Q: The target is a putative sensory box histidine kinase/response regulator from Rickettsiella.

Target sequence: MRKIARLFCPPFSFKQEKHIQRKEVFPKYSILLAEDNLLVAHAIKNLLEPQGYRVAAVEDGVKALTYLKSYMYDWALLDIVLPEVDGIDLVHNYRDWEKETNKSYLPIFGLTGYPFKSMERICKEAGMDFLFEKPFKIDDLKIIEDFLK

Starting binder: MEAILTIPENPEENLETLQIKVEGVEITIEIYQDEDGKGWIKAQIELKDEDGNTLPYFKTKPVDFKDEDDPKVEELLKKVFEKALEAIKENQ

Co-folded model of the target and the binder:
């Protein structure tokens, strides 16, 4: 700690406080959730946050795409149906940007209320790693975590 | 500008955490260091949006070091504070 204080040369002056709980400092993972239904988004956050996830929730595809390009998420869960830009177009755009900017690959998973056989193929061709059915469940999270290994 | 320095409760031996809040930007630095002075250091910078989401602006992988004077430590901290100043400008 003393050595790190020697390296503090930013234009900051400091006031010290010391009563913050450790569990809020470093999340296990930071993820983006794109879901326009607030009840669904809340349910998913309640499933993930006790598992050590930090979840940013956005309600439309434009905001989702902006956040994916601007911030360092570990993975993303995207509703297929979103206002402004749907989940398929969103992923296609993001994958093109990812290649153009030579960014590390971001695992992206889809979420749908009405799955069809062709939907899985379309989602994979757009660049999603897996497609889940609503409601999102703890078993689905296990699949994601196994994928990340 | 004025920053708030917080040292969260640390449940593990040899592990130190430092949290700095300044102008809506939160910097977290975590260091593990063993008896021989070897360890690793990692850092993150987080922001908040208007909906209260915590946004992962910048983060590093753990960087291994041989001792506190290893140039990799200074290089990481320098980069982290440069990124933090960028984040502060974007928050203004």

All structures and binding outcomes here are computed predictions, not measurements.

Is mutating the binder's proline 8 to tyrosine, threonine 28 to leucine and lysine 42 to arginine expected to increase affinity?

A: Yes, a large increase is expected, and this variant becomes the running best. In the binder's first strand, Pro8 touches only target Val25, whereas Tyr8 also reaches target Ile20 and Arg22. Leu28 and Arg42, in the third and fourth strands, lie against target Phe26 like their predecessors. Nearby, binder Ile7 gains a backbone hydrogen bond with target Ile20. The broad tyrosine ring may help secure this stretch of the target, but the three mutations share the credit.

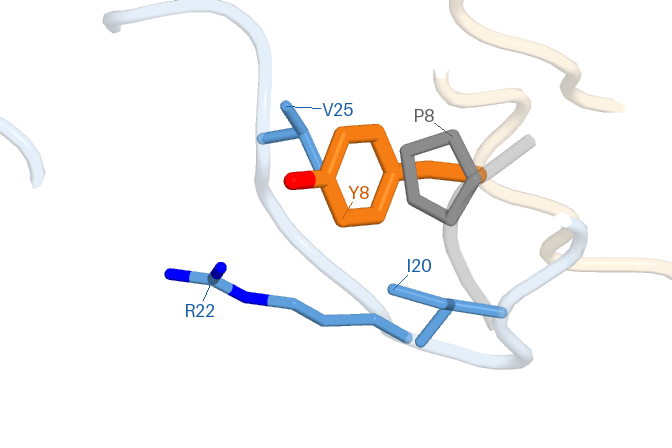
Proline 8 to tyrosine, with the old side chain gray, the new one orange, and target Ile20, Arg22 and Val25 blue. Throughout, dashed lines are the polar contacts of just the one model drawn; the text goes by what most predictions agree on, which may be fewer bonds.

Q: Do glutamate 9 to proline, isoleucine 41 to valine and alanine 43 to glycine weaken or strengthen binding?

A: They weaken predicted binding and are dropped. Binder Glu9 hydrogen-bonds to target His19 and pairs with the backbone of target Ile20 and Arg22. Proline, which has no backbone amide hydrogen, loses these bonds. That is a plausible cause, though the other two mutations could also loosen the binder's fourth strand.

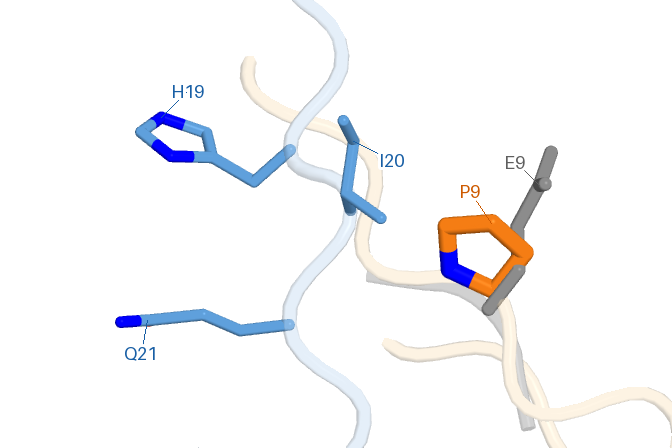
Glutamate 9 to proline, beside target His19, Ile20 and Gln21.

Q: Is the variant with asparagine 14 to histidine, leucine 55 to methionine and aspartate 69 to serine a gain, a loss or neutral?

A: Neutral in the prediction, so the running best stays. In the binder's fifth strand, Met55 rests on target Tyr67 and Tyr71 as leucine does, suggesting that either nonpolar chain suits those rings. Binder positions 14 and 69 make little or no contact before or after.

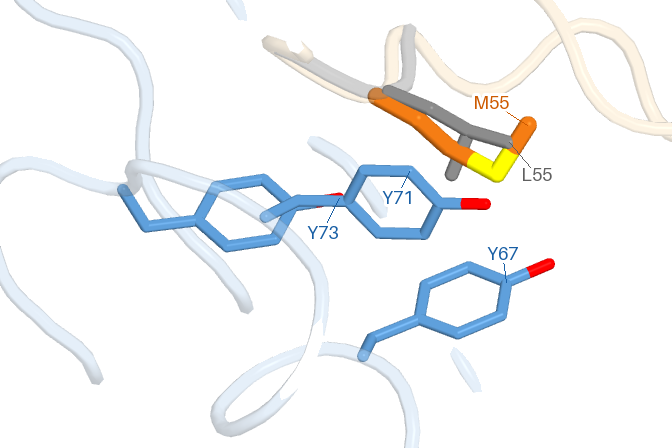
Leucine 55 to methionine, near target Tyr67, Tyr71 and Tyr73.

Q: Is glutamine 44 to leucine expected to increase affinity?

A: Yes, an increase is expected, and the mutation joins the running best. Gln44, in the binder's fourth strand, contacts target Phe26 and hydrogen-bonds to target Ser30. Leucine gives up that bond but covers both Phe26 and Pro27 of the target loop. Matching this nonpolar patch appears to be worth more than the hydrogen bond.

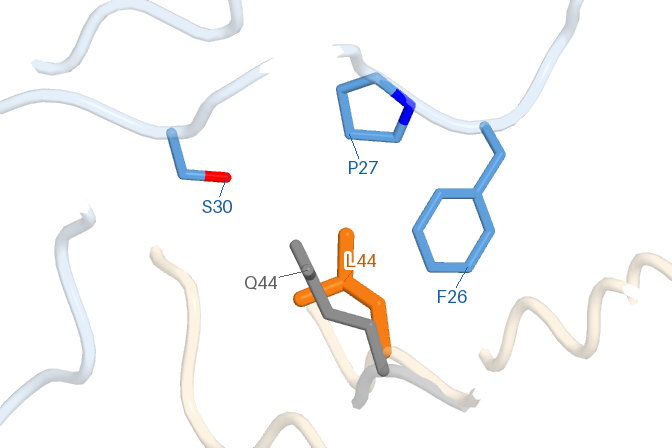
Glutamine 44 to leucine, with target Phe26, Pro27 and Ser30.

Q: Does valine 22 to leucine weaken or strengthen binding?

A: Neither; predicted binding is steady, and valine stays. Both side chains meet target Phe12 from the binder's second strand. With leucine, binder Ile27 and Ile88 lose touch with that ring, so the extra bulk may simply redistribute the packing.

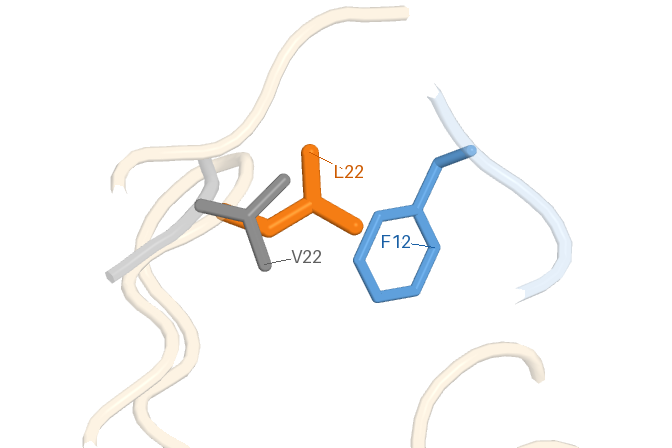
Valine 22 to leucine, beside target Phe12.

Q: How would you label isoleucine 7 to leucine: gain, loss or neutral?

A: Neutral for modelled binding, and it is not kept. Binder Ile7 only grazes the target in the running best. Leu7 contacts target His19 and forms backbone hydrogen bonds with target Lys18 and Ile20, while binder Leu18 loses target Phe8. The closer local pairing brings no evident benefit.

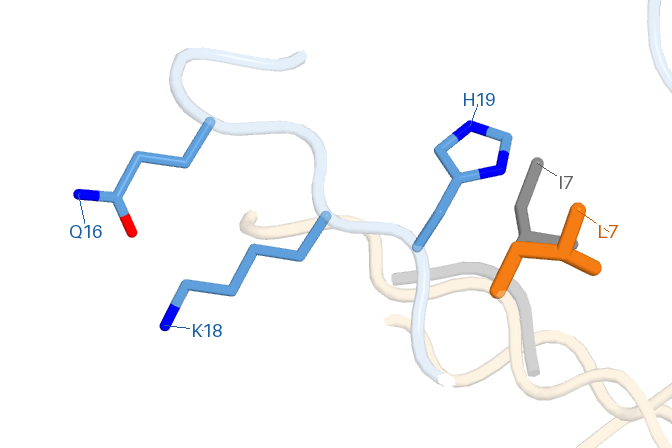
Isoleucine 7 to leucine, alongside target Gln16, Lys18 and His19.

Q: Should glutamate 30 to leucine raise the affinity?

A: No; no change is expected, and glutamate stays. Either residue touches target Phe26 from the binder's third strand. Glutamate's methylene groups may already supply what the ring needs here.

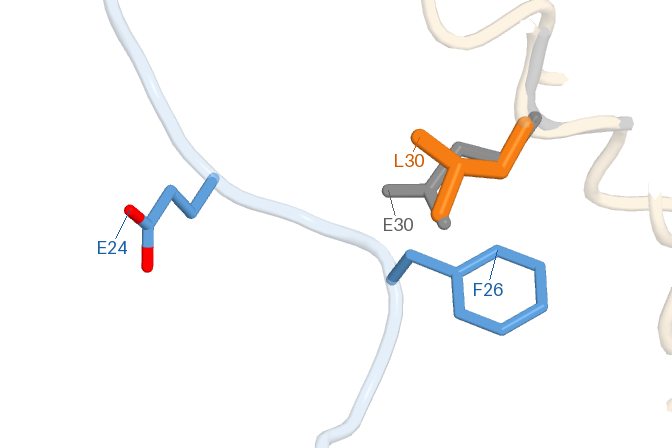
Glutamate 30 to leucine, near target Glu24 and Phe26.

Q: Do glutamate 2 to lysine, leucine 28 to alanine and aspartate 49 to glutamate weaken or strengthen binding?

A: They are predicted to weaken it, so none is kept. Binder Leu28 spans target Val25 and Phe26, while the shorter alanine reaches only Phe26. Binder Glu49 preserves the hydrogen bond to target Tyr67 but loses the packing against it, and position 2 remains marginal. Thinner packing at either site could explain the loss.

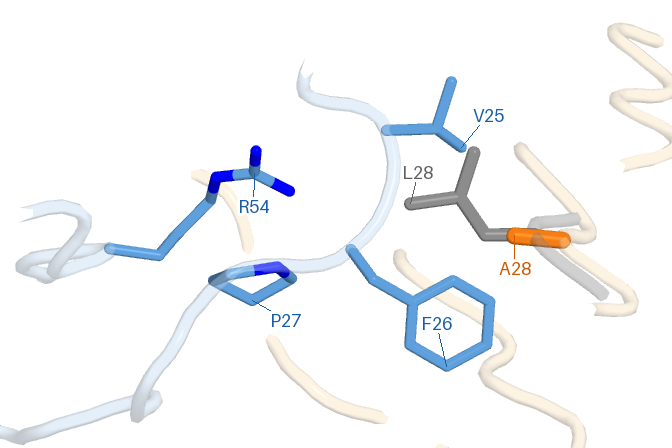
Leucine 28 to alanine, with target Val25, Phe26, Pro27 and Arg54.

Q: Is isoleucine 31 to leucine a gain, a loss or neutral?

A: Neutral, as computed, leaving the running best unchanged. Both isomers touch Ile4 in a target helix, so this third-strand position seems indifferent to where the side chain branches.

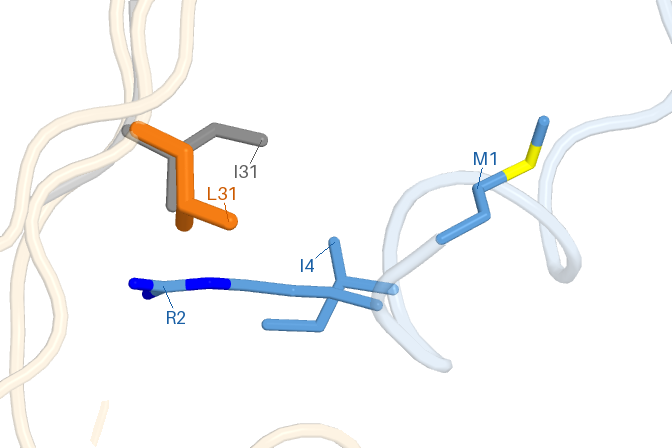
Isoleucine 31 to leucine, near target Met1, Arg2 and Ile4.

Q: Are glutamate 2 to aspartate, leucine 77 to phenylalanine and phenylalanine 81 to glutamate expected to increase affinity?

A: No; it is expected to stay about the same, and the variant is set aside. In the binder's helix, Glu81 keeps target Pro10 and Pro11 but loses phenylalanine's contacts with target Phe8 and Phe12. Binder Phe77 retains target Phe8 and adds Leu7, and binder Asp2 gains a salt bridge to target Lys15. These gains and losses may cancel.

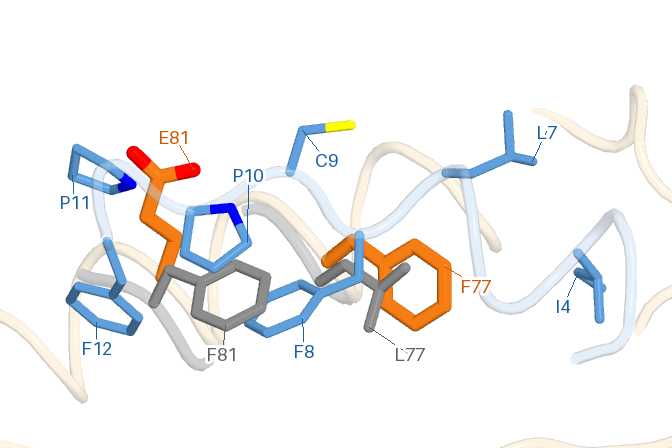
Phenylalanine 81 to glutamate and leucine 77 to phenylalanine, with target Leu7, Phe8, Pro10, Pro11 and Phe12.

Q: Do alanine 3 to glutamate, valine 73 to tyrosine and leucine 77 to asparagine weaken or strengthen binding?

A: They greatly weaken predicted binding and are discarded. The variant cannot be placed reliably on the target, so its contacts are unknown. In the running best, Ala3 sits against target Phe12 and Phe14, Leu77 meets target Phe8, and Val73 only brushes target Ile4. Putting charged or polar groups against those rings is probably costly, though no single mutation can be blamed.

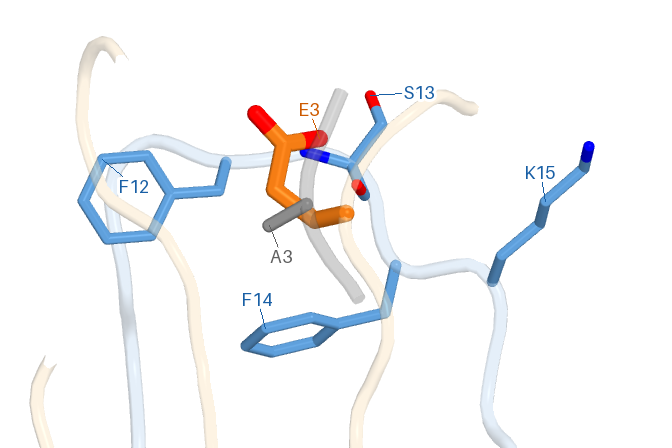
Alanine 3 to glutamate, laid onto the running best's pose, with target Phe12, Ser13, Phe14 and Lys15.

Q: Gain, loss or neutral for glutamate 30 to aspartate, isoleucine 31 to glycine and leucine 47 to valine?

A: The prediction is neutral, and the running best stands. Binder Asp30 still reaches target Phe26, Gly31 largely gives up target Ile4, and position 47 keeps its faint contact with target Tyr71. The packing from position 31 therefore looks dispensable.

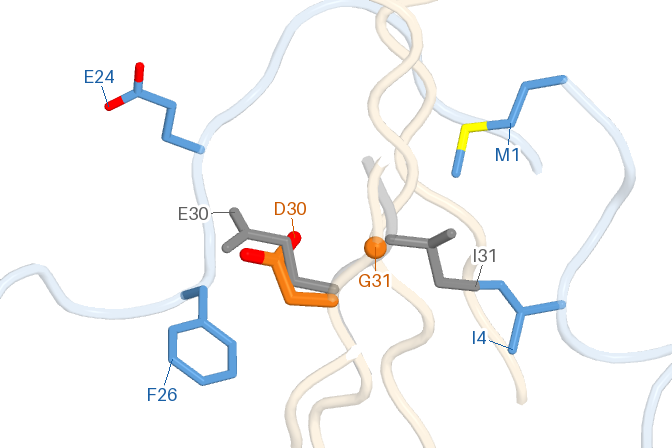
Glutamate 30 to aspartate and isoleucine 31 to glycine, with target Met1, Ile4, Glu24 and Phe26.

Q: Is higher affinity expected from glutamate 2 to asparagine, alanine 3 to tyrosine and tyrosine 8 to leucine?

A: No; a decrease is expected, so they are dropped. Binder Tyr3 keeps alanine's backbone bonds and additionally reaches target Pro10, but binder Ile20 loses target Phe12 and Phe14, and binder Ile27 also loses Phe12. The large ring may crowd out its neighbors. Binder Leu8 keeps target Val25 and adds Gln21, and Asn2 remains peripheral, though either mutation could contribute.

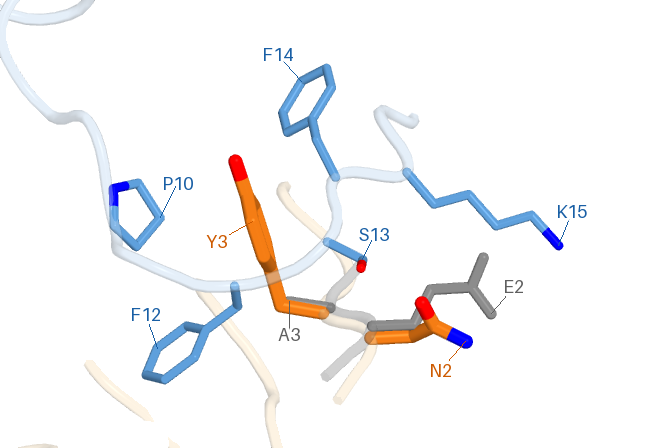
Alanine 3 to tyrosine and glutamate 2 to asparagine, with target Pro10, Phe12, Ser13, Phe14 and Lys15.

Q: Do isoleucine 20 to lysine, leucine 28 to isoleucine and leucine 85 to valine weaken or strengthen binding?

A: Modelled binding weakens, and none carries forward. In the binder's second strand, Ile20 touches target Phe8, Phe12 and Phe14. Lysine retains only Phe8, hydrogen-bonding to its backbone, and the binder's backbone pairing with target Ser13 is lost. A charge probably suits this aromatic cluster poorly. Binder Ile28 preserves leucine's contacts, but Val85 loses target Pro11, which may also matter.

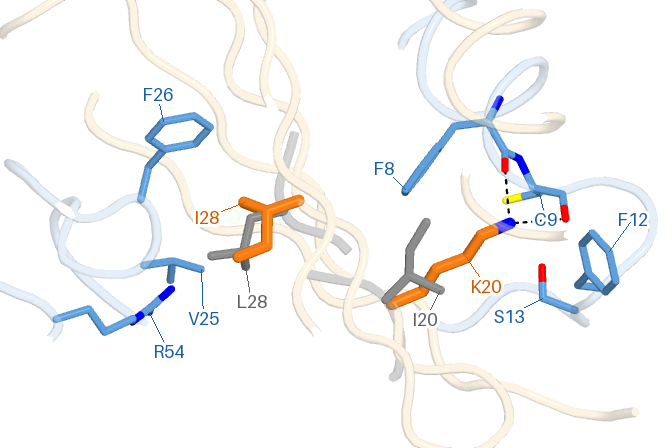
Isoleucine 20 to lysine and leucine 28 to isoleucine, with target Phe8, Phe12, Ser13, Val25 and Phe26.

Q: How would you label isoleucine 7 to leucine, isoleucine 31 to valine and threonine 54 to valine together?

A: Neutral for predicted binding, so the running best holds. Binder Leu7 again pairs with target Lys18 and Ile20, and Val31 still meets target Ile4. Binder Val54, shaped much like threonine, stays against target Arg54 and adds a backbone hydrogen bond to target Tyr73. These conservative swaps seem to preserve the fit without improving it.

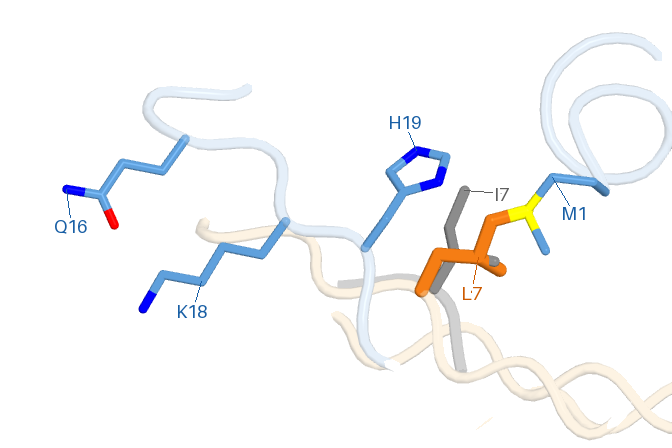
Isoleucine 7 to leucine, with target Met1, Gln16, Lys18 and His19.

Q: Are glutamate 16 to aspartate, glutamate 46 to leucine and alanine 84 to glycine expected to increase affinity?

A: No; no change is expected, and they are not adopted. Binder Leu46 loses glutamate's salt bridge to target Arg54, but binder Glu26 forms one instead, perhaps compensating. Binder Asp16 draws back from target Met1, and Gly84 loses a faint contact with target Phe12.

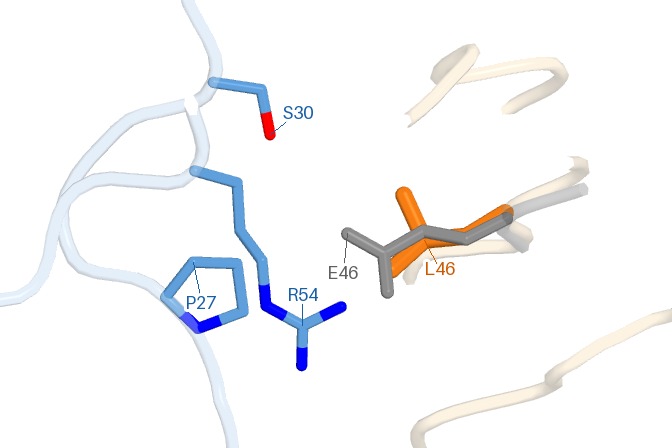
Glutamate 46 to leucine, near target Pro27, Ser30 and Arg54.

Q: Which design is best overall?

A: The one combining proline 8 to tyrosine, threonine 28 to leucine, lysine 42 to arginine and glutamine 44 to leucine. Its predicted binding is far better than the starting binder's, and its interface is modelled with confidence.

Final binder: MEAILTIYENPEENLETLQIKVEGVEILIEIYQDEDGKGWIRALIELKDEDGNTLPYFKTKPVDFKDEDDPKVEELLKKVFEKALEAIKENQ

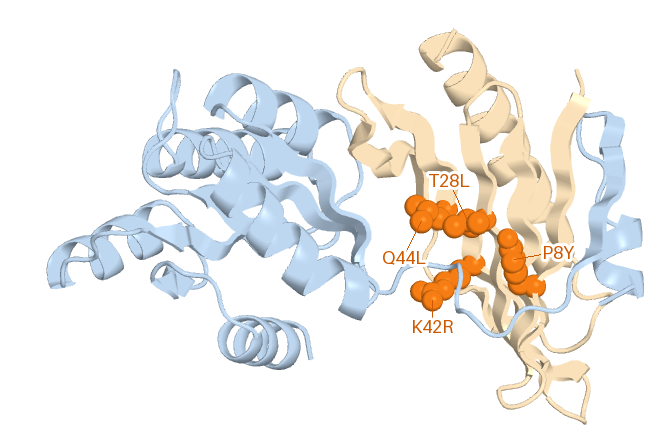
The whole final complex, with the target pale blue, the binder pale orange and side chains that differ from the start as orange spheres.

Q: What does this target want from a binder?

A: The predictions favor substantial nonpolar side chains against the target's Val25, Phe26 and Pro27 loop, supplied by binder Tyr8, Leu28 and Leu44, with Arg42 alongside. Only Leu44 shows its benefit in isolation.

They also favor a first strand that pairs with the target's backbone, and close hydrophobic packing around target Phe8, Phe12 and Phe14, with a small residue at binder position 3 and an aliphatic one at 20. Elsewhere, leucine or methionine at binder position 55 suits target Tyr67 and Tyr71, and an acidic partner for target Arg54 can apparently come from more than one position. Binder positions 7, 30 and 31 tolerate the substitutions tried but offer no gain.

The features to avoid, all inferred from combined mutations, are proline at binder position 9, charge or bulk at 3, charge at 20, a very short side chain at 28 and possibly a polar one at 77.